The binder covers a largely helical surface on a cysteine hydrolase from Xanthomonadaceae. The target's helices present alanines and larger hydrophobic side chains there, with charged and polar residues among them and in the adjoining loops. The binder is a 92-residue minibinder that meets this surface through three helices, its N-terminal loop and a connecting loop.

Target sequence: MPKLALLIVDVINHFAFDGARALAAAADAIHAPLRALRDRFDAAGLPVIYANDNWTDWHGGFPDLVASSLALGGTSARLAERLAPEDGHFYVLKPKHSAFMATALPVLLQQLDVDRLAIAGIAADSCVLATAIDAHMRDYRLWVPSDCTAARTPALKRAALHVLRYTCRAEVRPVRGGADPFGIRGAGATGSAPT

Starting binder sequence: SGFFDFGDEDDEERDEETTAVFIVLVLGFLLLRESPALVKWLKEVIMQLFDQQDVDEEEELKKAREFLGMTDEEYEESLKFLKETDEERKRR

Modelled complex:
């Protein structure tokens, strides 16, 4: 029975806001470790859930969001090409910064029997931060891999991860270097942690 | 060591980390202010920051305003929140 899920925040993105250029560049840099993390969850048969702002102004579904992001070109298209959800992945469209606020995410996580979240995506100091704080207050144990999140500046990223590490007890170690704080391989193989 | 213990950093590095953490906490407030439970939680975190670091709240909020591009409304809401938080801390 799955107990952990991957939550991918706002990587399908139009970058149509003030300050977007720096964030887009930082987001482009995290696609490879984020894809590697997703591949581990897929290989283990564990849930992958996308939580995204609705760039189509509520007039379409997630496939329309992917299509519009591809059509924009640039970083929007590259992230969509590399990271768009595939069959078997879940998604929610969010009206607020936290993926939990006014979405089906709380219900979906309960139906999937999830108690641990790996949270990745953008931005570390905004939607990822808000989502992680909300998840912590709902008693989820958290991993926010430092190489799978991005912010406009390195200083904002470090500060956001510092807050999450110490106030939410989040693991922040990167995927690069083989960190596996929740035992992704063990969870999918029906094996358990050593006694 | 405490929540905001930045180790053996010199005073300048500690001040820079404190400012960055302050900015992130103010942004957290602005993003979560519609949820009373989350705001209450953030208030406790900010009180710990104030207890562990010498923070000039108004000066740090001006830095946050400039960095985040806060509107006048966002600035005034944040200032009110920080003053209320510090008043509550002093009563404890």
């Amino acid at each position: 029975m799955p107990k952990l899920a991957l939550l991918i925040v706002d990587v399908i993105n139009h970058f149509a806001f003030d300050g977007a250029r720096a964030l887009a560049a930082a987001a482009d840099a995290i696609h490879a470790p984020l894809r590697a993390l997703r591949d581990r969850f897929d290989a283990a048969g564990l849930p992958v859930i996308y939580a995204n702002d609705n760039w189509t102004d509520w007039h379409g579904g997630f496939p329309d969001l992917v299509a519009s992001s591809l059509a924009l070109g640039g970083t929007s298209a590259r992230l969509a090409e590399r990271l768009a959800p595939e069959d078997g992945h879940f998604y929610v469209l969010k009206p607020k910064h936290s993926a939990f606020m006014a979405t089906a995410l709380p219900v979906l996580l309960q139906q999937l029997d999830v108690d641990r979240l790996a949270i990745a995506g953008i931005a570390a100091d905004s939607c990822v931060l808000a989502t992680a704080i909300d998840a912590h207050m709902r008693d989820y144990r958290l991993w926010v891999p430092s190489d799978c999140t991005a912010a406009r500046t390195p200083a904002l990223k470090r500060a956001a991860l510092h807050v999450l590490r110490y106030t939410c007890r989040a693991e922040v170690r990167p995927v690069r270097g083989g960190a596996d704080p929740f035992g992704i391989r063990g969870a999918g193989a029906t094996g358990s942690a050593p006694t | 060591s405490g929540f905001f213990d930045f180790g053996d950093e010199d005073d300048e590095e500690r001040d820079e980390e404190t400012t960055a953490v302050f900015i992130v906490l103010v942004l957290g407030f602005l993003l979560l202010r519609e949820s009373p439970a989350l705001v209450k939680w953030l208030k406790e975190v900010i009180m710990q920051l104030f207890d562990q670091q010498d923070v000039d709240e108004e000066e740090e909020l001006k830095k946050a305003r400039e960095f985040l591009g806060m509107t006048d409304e966002e600035y005034e809401e944040s200032l009110k929140f920080l003053k209320e938080t510090d008043e509550e801390r002093k009563r404890r």

All structures and outcomes here are model predictions, and none has been tested by experiment. Every mutation is in the binder, and each mutant is built on and compared with the parent sequence, meaning the best design up to that point.

F3W and V24E are made together. In the N-terminal loop, F3 lies against target Y166 and forms a backbone hydrogen bond to target H162, while V24 in helix 1 sits against target L129, A159 and A160. The pair appears to impair predicted binding severely. The mutant has no reliable placement on the target. Burying a charge at position 24 is a plausible cause, but the two mutations cannot be separated.

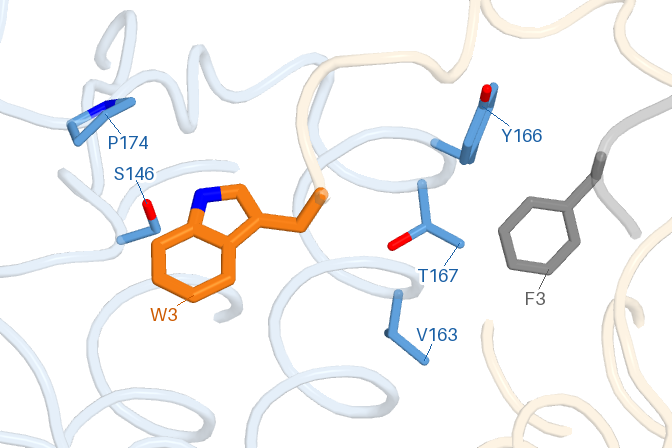
F3W, overlaid on the parent's pose near target V163, Y166 and T167, with the old side chain gray, the new one orange and target residues blue. Here and below, any dashes link polar atoms that lie close in one sampled model; some don't hold up in repeat predictions, and the text doesn't count them.

G28F replaces a helix 1 glycine that only grazes target L129. Carrying it, the binder is predicted to interact far more weakly than the parent sequence. No dependable complex emerges, so the cause is uncertain, though a rigid, nonpolar ring may be a poor match for this spot.

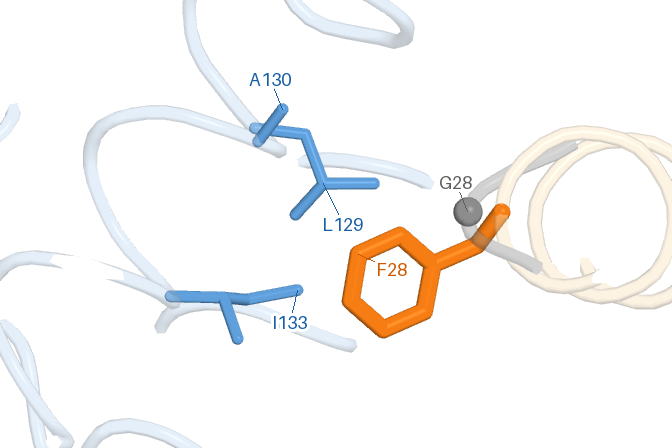
G28F beside target L129, A130 and I133.

V21W and F67W change a helix 1 valine resting on target A159 and a helix 3 phenylalanine lying against target R152 and L156. In the model, they appear to compromise binding heavily, and the binder's position becomes uncertain. Either tryptophan might be too bulky for its site.

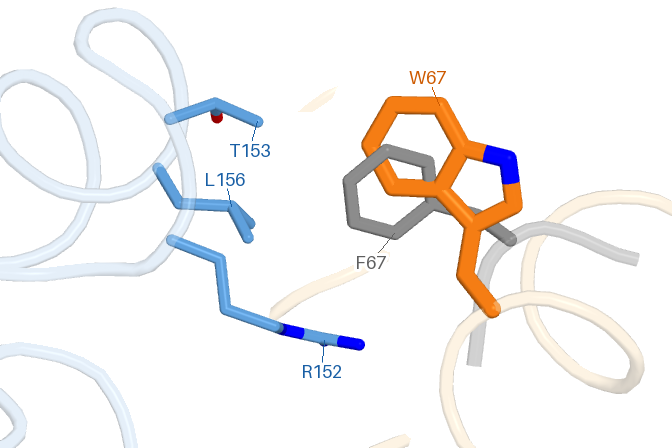
F67W, overlaid on the parent's pose, with target R152, T153 and L156.

V45Y alters a helix 2 residue in contact with target T167. After this mutation, the computed affinity is much lower. No clear binding mode remains, perhaps because tyrosine cannot fit the space that valine occupies.

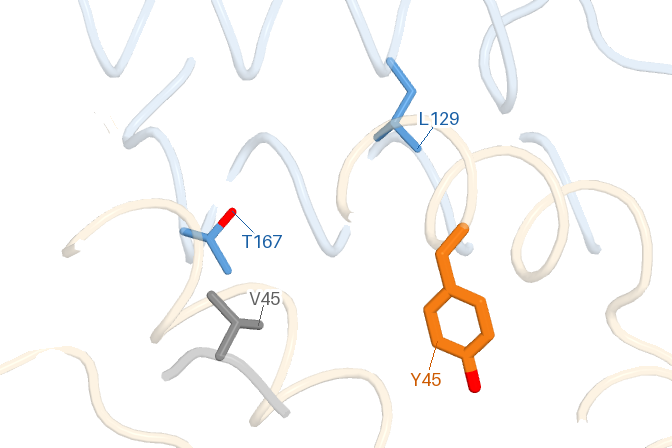
V45Y, overlaid on the parent's pose, with target L129 and T167.

L32V shortens a helix 1 side chain that reaches target A130 and I133. As modeled, it appears to impair binding greatly. The valine loses target I133 and only brushes A130, which suggests that this position depends on leucine's reach and shape as well as its hydrophobicity.

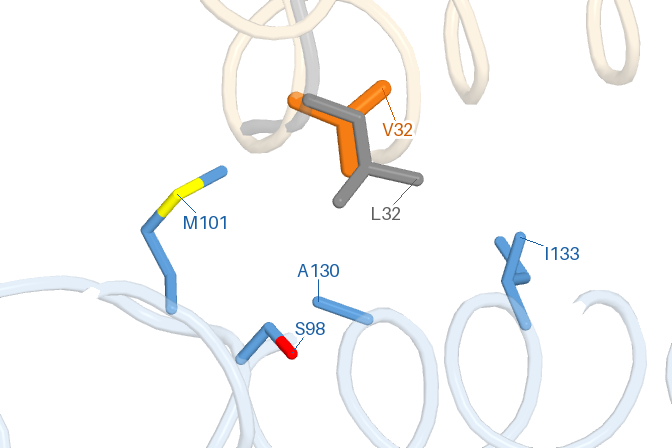
L32V with target S98, M101, A130 and I133.

F67E puts an acid in place of the ring that lies on target R152 and L156. Following this mutation, the target is expected to be bound better than by the parent sequence. E67 forms a salt bridge and a backbone hydrogen bond with target R152, and binder F4 gains contact with target H162. A complementary charge probably suits the arginine better than a ring does. F67E is carried forward.

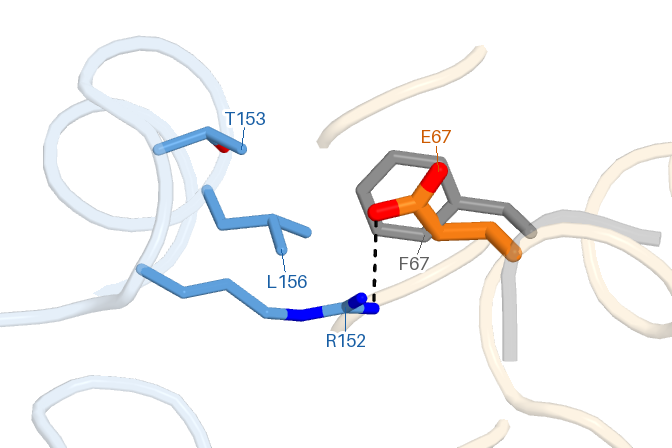
F67E with target R152, T153 and L156.

L31E changes a helix 1 leucine that touches target H97, S126 and A130. It appears to have essentially no effect on predicted binding. Glutamate keeps these neighbors and adds a hydrogen bond to target S126, which may only repay the cost of taking the acid out of water. The parent sequence keeps leucine.

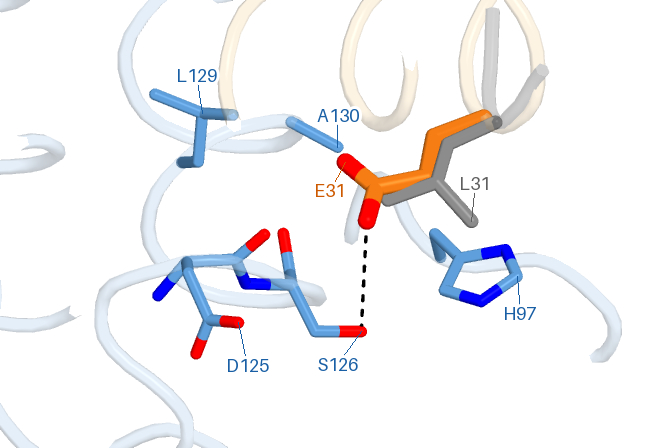
L31E with target H97, S126 and A130.

F3G and F6S remove aromatic rings from the N-terminal loop, where F3 contacts target H162 and Y166, and F6 leans on target H162. With both, the modeled interaction is weaker than that of the parent sequence. Neither new residue holds a stable contact, binder F4 leaves target H162, and binder L27 leaves target S126. Lost packing and a more flexible loop are likely causes, though each mutation's share is unknown.

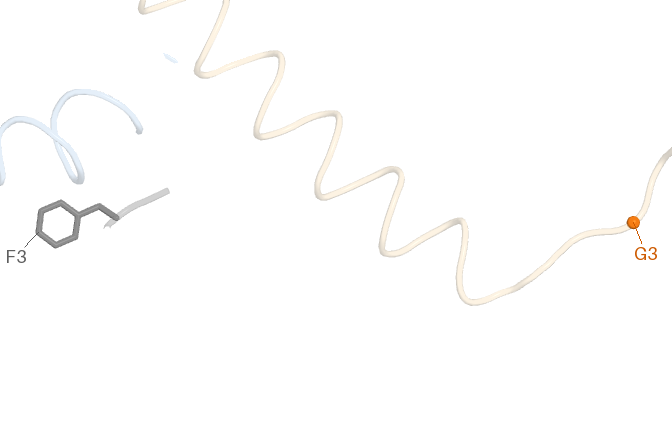
F3G, with the parent overlaid on the mutant's pose and no target residue near enough to draw.

V24Y enlarges the valine set among target L129, A159 and A160. According to the prediction, it appears to compromise binding badly. The binder cannot be placed with confidence, as with the mutant containing V24E, so this site probably prefers a compact nonpolar side chain.

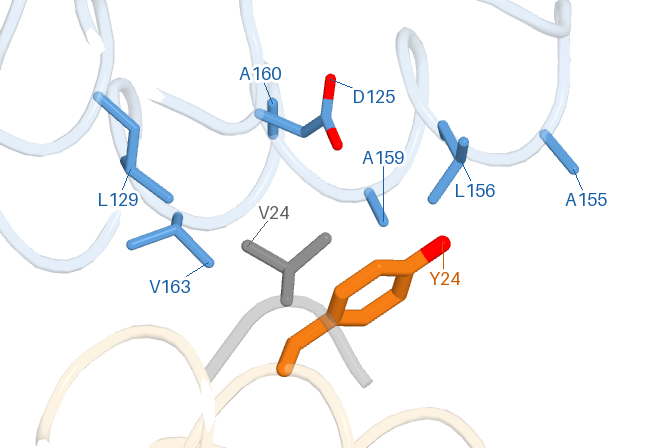
V24Y among target L129, L156, A159 and A160.

F3L exchanges the ring next to target H162 and Y166 for an aliphatic side chain. Afterward, the predicted affinity is about the same. L3 keeps the backbone hydrogen bond and touches target V163, Y166 and T167, and binder V24 also reaches target V163. These gains may be offset as binder F4 and L27 lose target H162 and S126, respectively. The mutation is not retained.

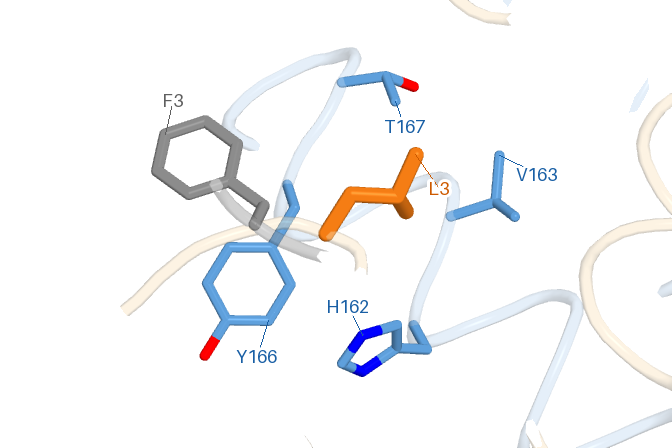
F3L with target H162, V163, Y166 and T167.

G28Q gives a polar side chain to the glycine that scarcely meets target L129. Once modeled, it appears to enhance binding greatly. Q28 hydrogen-bonds to the backbone of target D125, S126 and A130 and fits against L129, A130 and I133. Binder L32 gains target M101, although binder V24 loses target L129, A159 and A160. Glutamine likely fills unused space while its amide, both a donor and an acceptor, pairs with main-chain groups. G28Q joins F67E in the parent sequence.

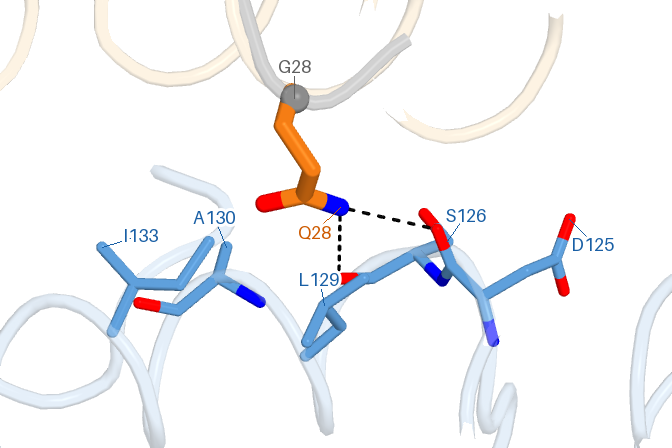
G28Q with target D125, S126, L129, A130 and I133.

A20I and L32W enlarge two helix 1 residues, A20 on target A155 and L32 on target M101, A130 and I133. Following these mutations, the target is predicted to be bound far worse than by the parent sequence. I20 adds target L156 and A159, and W32 trades target I133 for S98 and D134. However, binder Q28 loses its bond to target S126, and binder F3 loses its bond to target H162 and its contact with Y166. Extra bulk at either position may shift the binder out of register.

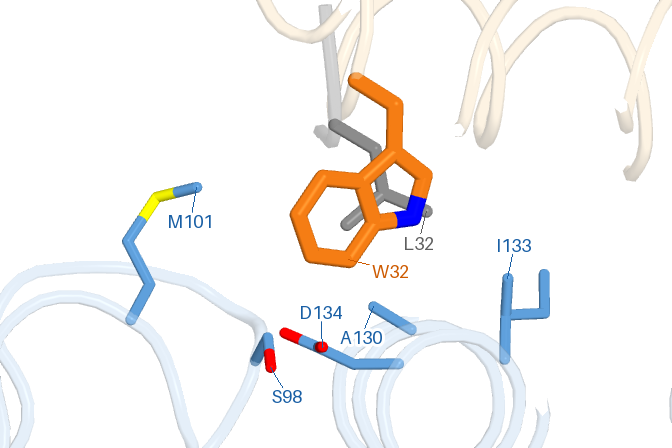
L32W with target S98, M101, A130, I133 and D134.

L38A trims a helix 2 leucine lying on target D134 and M137. It appears to make little difference to computed binding. Alanine retains only target M137, and binder L32 slips off target M101, so the lost contacts seem to contribute little. The parent sequence is unchanged.

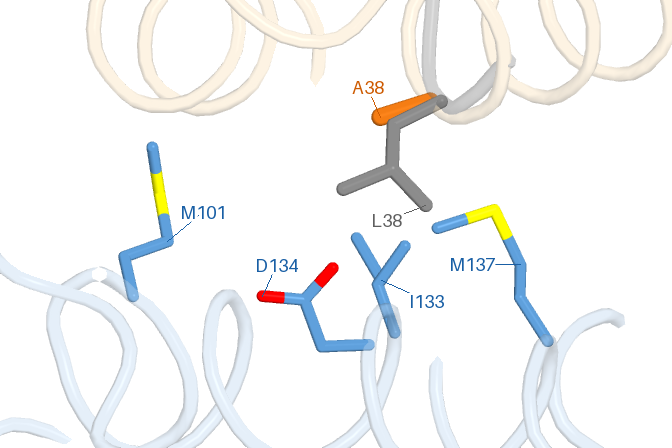
L38A with target M101, I133, D134 and M137.

Q28L and W41V replace the glutamine bonded to the target backbone and a helix 2 tryptophan spanning target I133, H136, M137, T167 and C168. Carrying both, the binder forms a far weaker predicted interaction than the parent sequence. L28 touches target L129 and I133 without hydrogen bonds, and V41 reaches only target M137. Binder L25 and L32 also lose contacts, while binder V24 regains target A159. Both the missing amide and the missing ring could matter, but this mutant isolates neither.

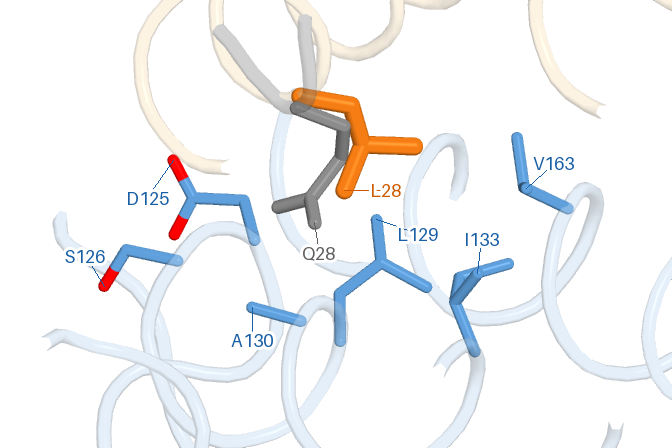
Q28L with target D125, S126, L129, A130 and I133.

L31G removes the side chain that now rests on target H97 and S126. In the calculation, it appears to be roughly neutral. Glycine makes only glancing contact with target H97 and M101, and binder W41 loses target C168. The leucine's packing therefore seems dispensable, though it stays in the parent sequence.

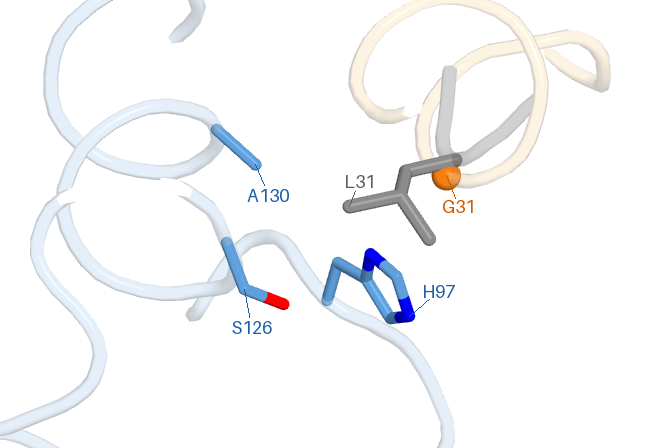
L31G with target H97, S126 and A130.

F3P and E17L change the loop residue at target H162 and Y166 and a helix 1 glutamate salt-bridged to target R158. After the two mutations, the expected affinity is higher. P3 keeps the backbone hydrogen bond to target H162 and the contact with Y166, L17 lies along target R158, and binder F4 gains target T167. Proline may stiffen the loop, and leucine may suit the arginine's aliphatic stem, but neither can be credited alone. Both are carried forward.

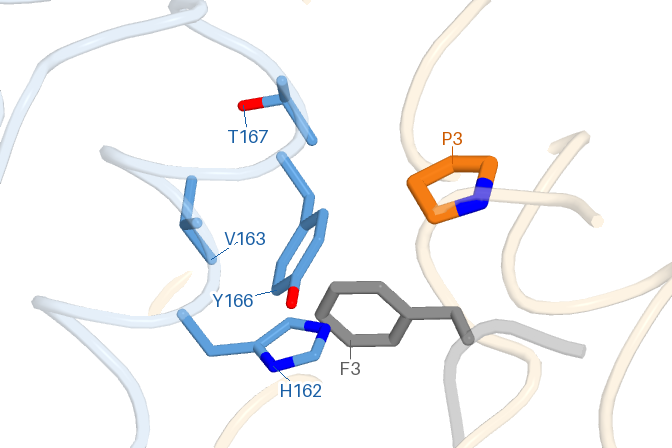
F3P with target H162, V163, Y166 and T167.

L31M puts a more flexible hydrophobic residue at the position touching target H97 and S126. In the model, it appears to leave binding largely unaffected. Methionine makes the same contacts, consistent with a tolerant position, and is not adopted.

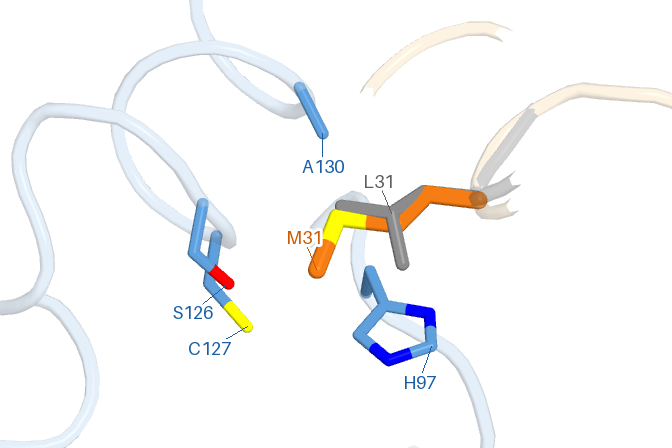
L31M with target H97, S126, C127 and A130.

Q28W substitutes an indole for the amide bonded to the backbone of target D125, S126 and A130. With this mutation, the target is expected to be bound much less well than by the parent sequence. W28 still meets target L129, A130 and I133, but the hydrogen bonds disappear, and binder F4, L25 and L27 lose target T167, V163 and S126, respectively. Bulky packing apparently cannot replace glutamine's polar fit.

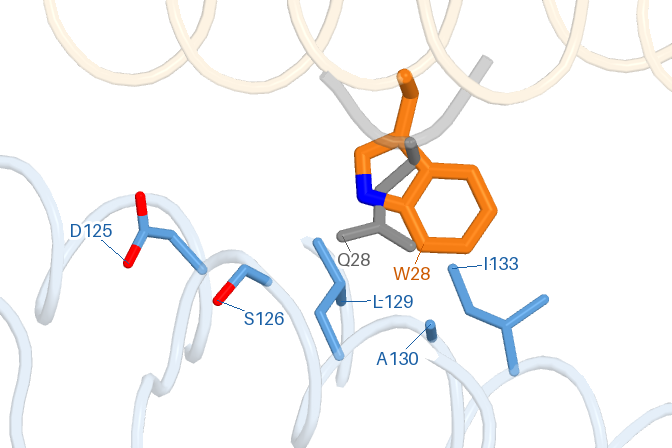
Q28W with target D125, S126, L129, A130 and I133.

The best design overall carries F3P, E17L, G28Q and F67E. It is predicted to bind far better than the starting sequence, and its interface is modeled with confidence.

Final binder sequence: SGPFDFGDEDDEERDELTTAVFIVLVLQFLLLRESPALVKWLKEVIMQLFDQQDVDEEEELKKAREELGMTDEEYEESLKFLKETDEERKRR

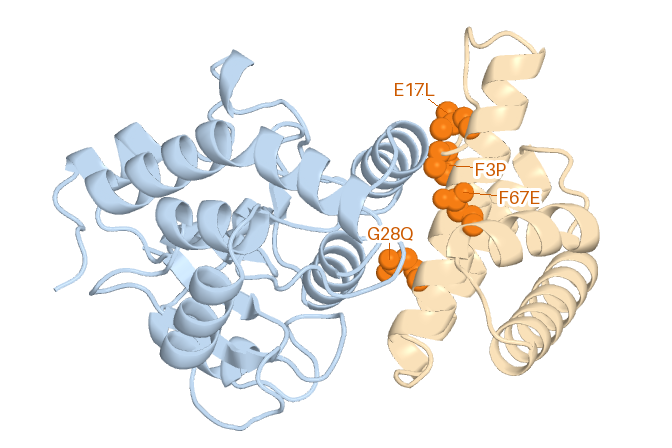
The final complex, with the target pale blue, the binder pale orange and the side chains that differ from the start as orange spheres.

On this target, the predictions favor a polar anchor surrounded by closely fitted hydrophobic residues. The clearest preference is for glutamine at binder position 28, bonding to the backbone of target D125, S126 and A130. Both aromatics tried there fare very poorly. Nearby, the binder does best with leucine at 32 and compact valines at 24 and 45, and at 67 it benefits from a glutamate facing target R152.

Binder W41 is worth keeping for its broad contact, although it is only ever changed alongside Q28. The N-terminal loop should stay against target H162 and Y166, with proline at binder position 3 and leucine at 17 favored as a pair. Binder position 31 accepts acidic, minimal or hydrophobic residues, and 38 accepts alanine. The predictions argue against stripping the loop of its hydrophobic side chains, shortening binder L32 to valine, or introducing large aromatics along the binder's helices, since every mutant that adds one there has much weaker computed binding.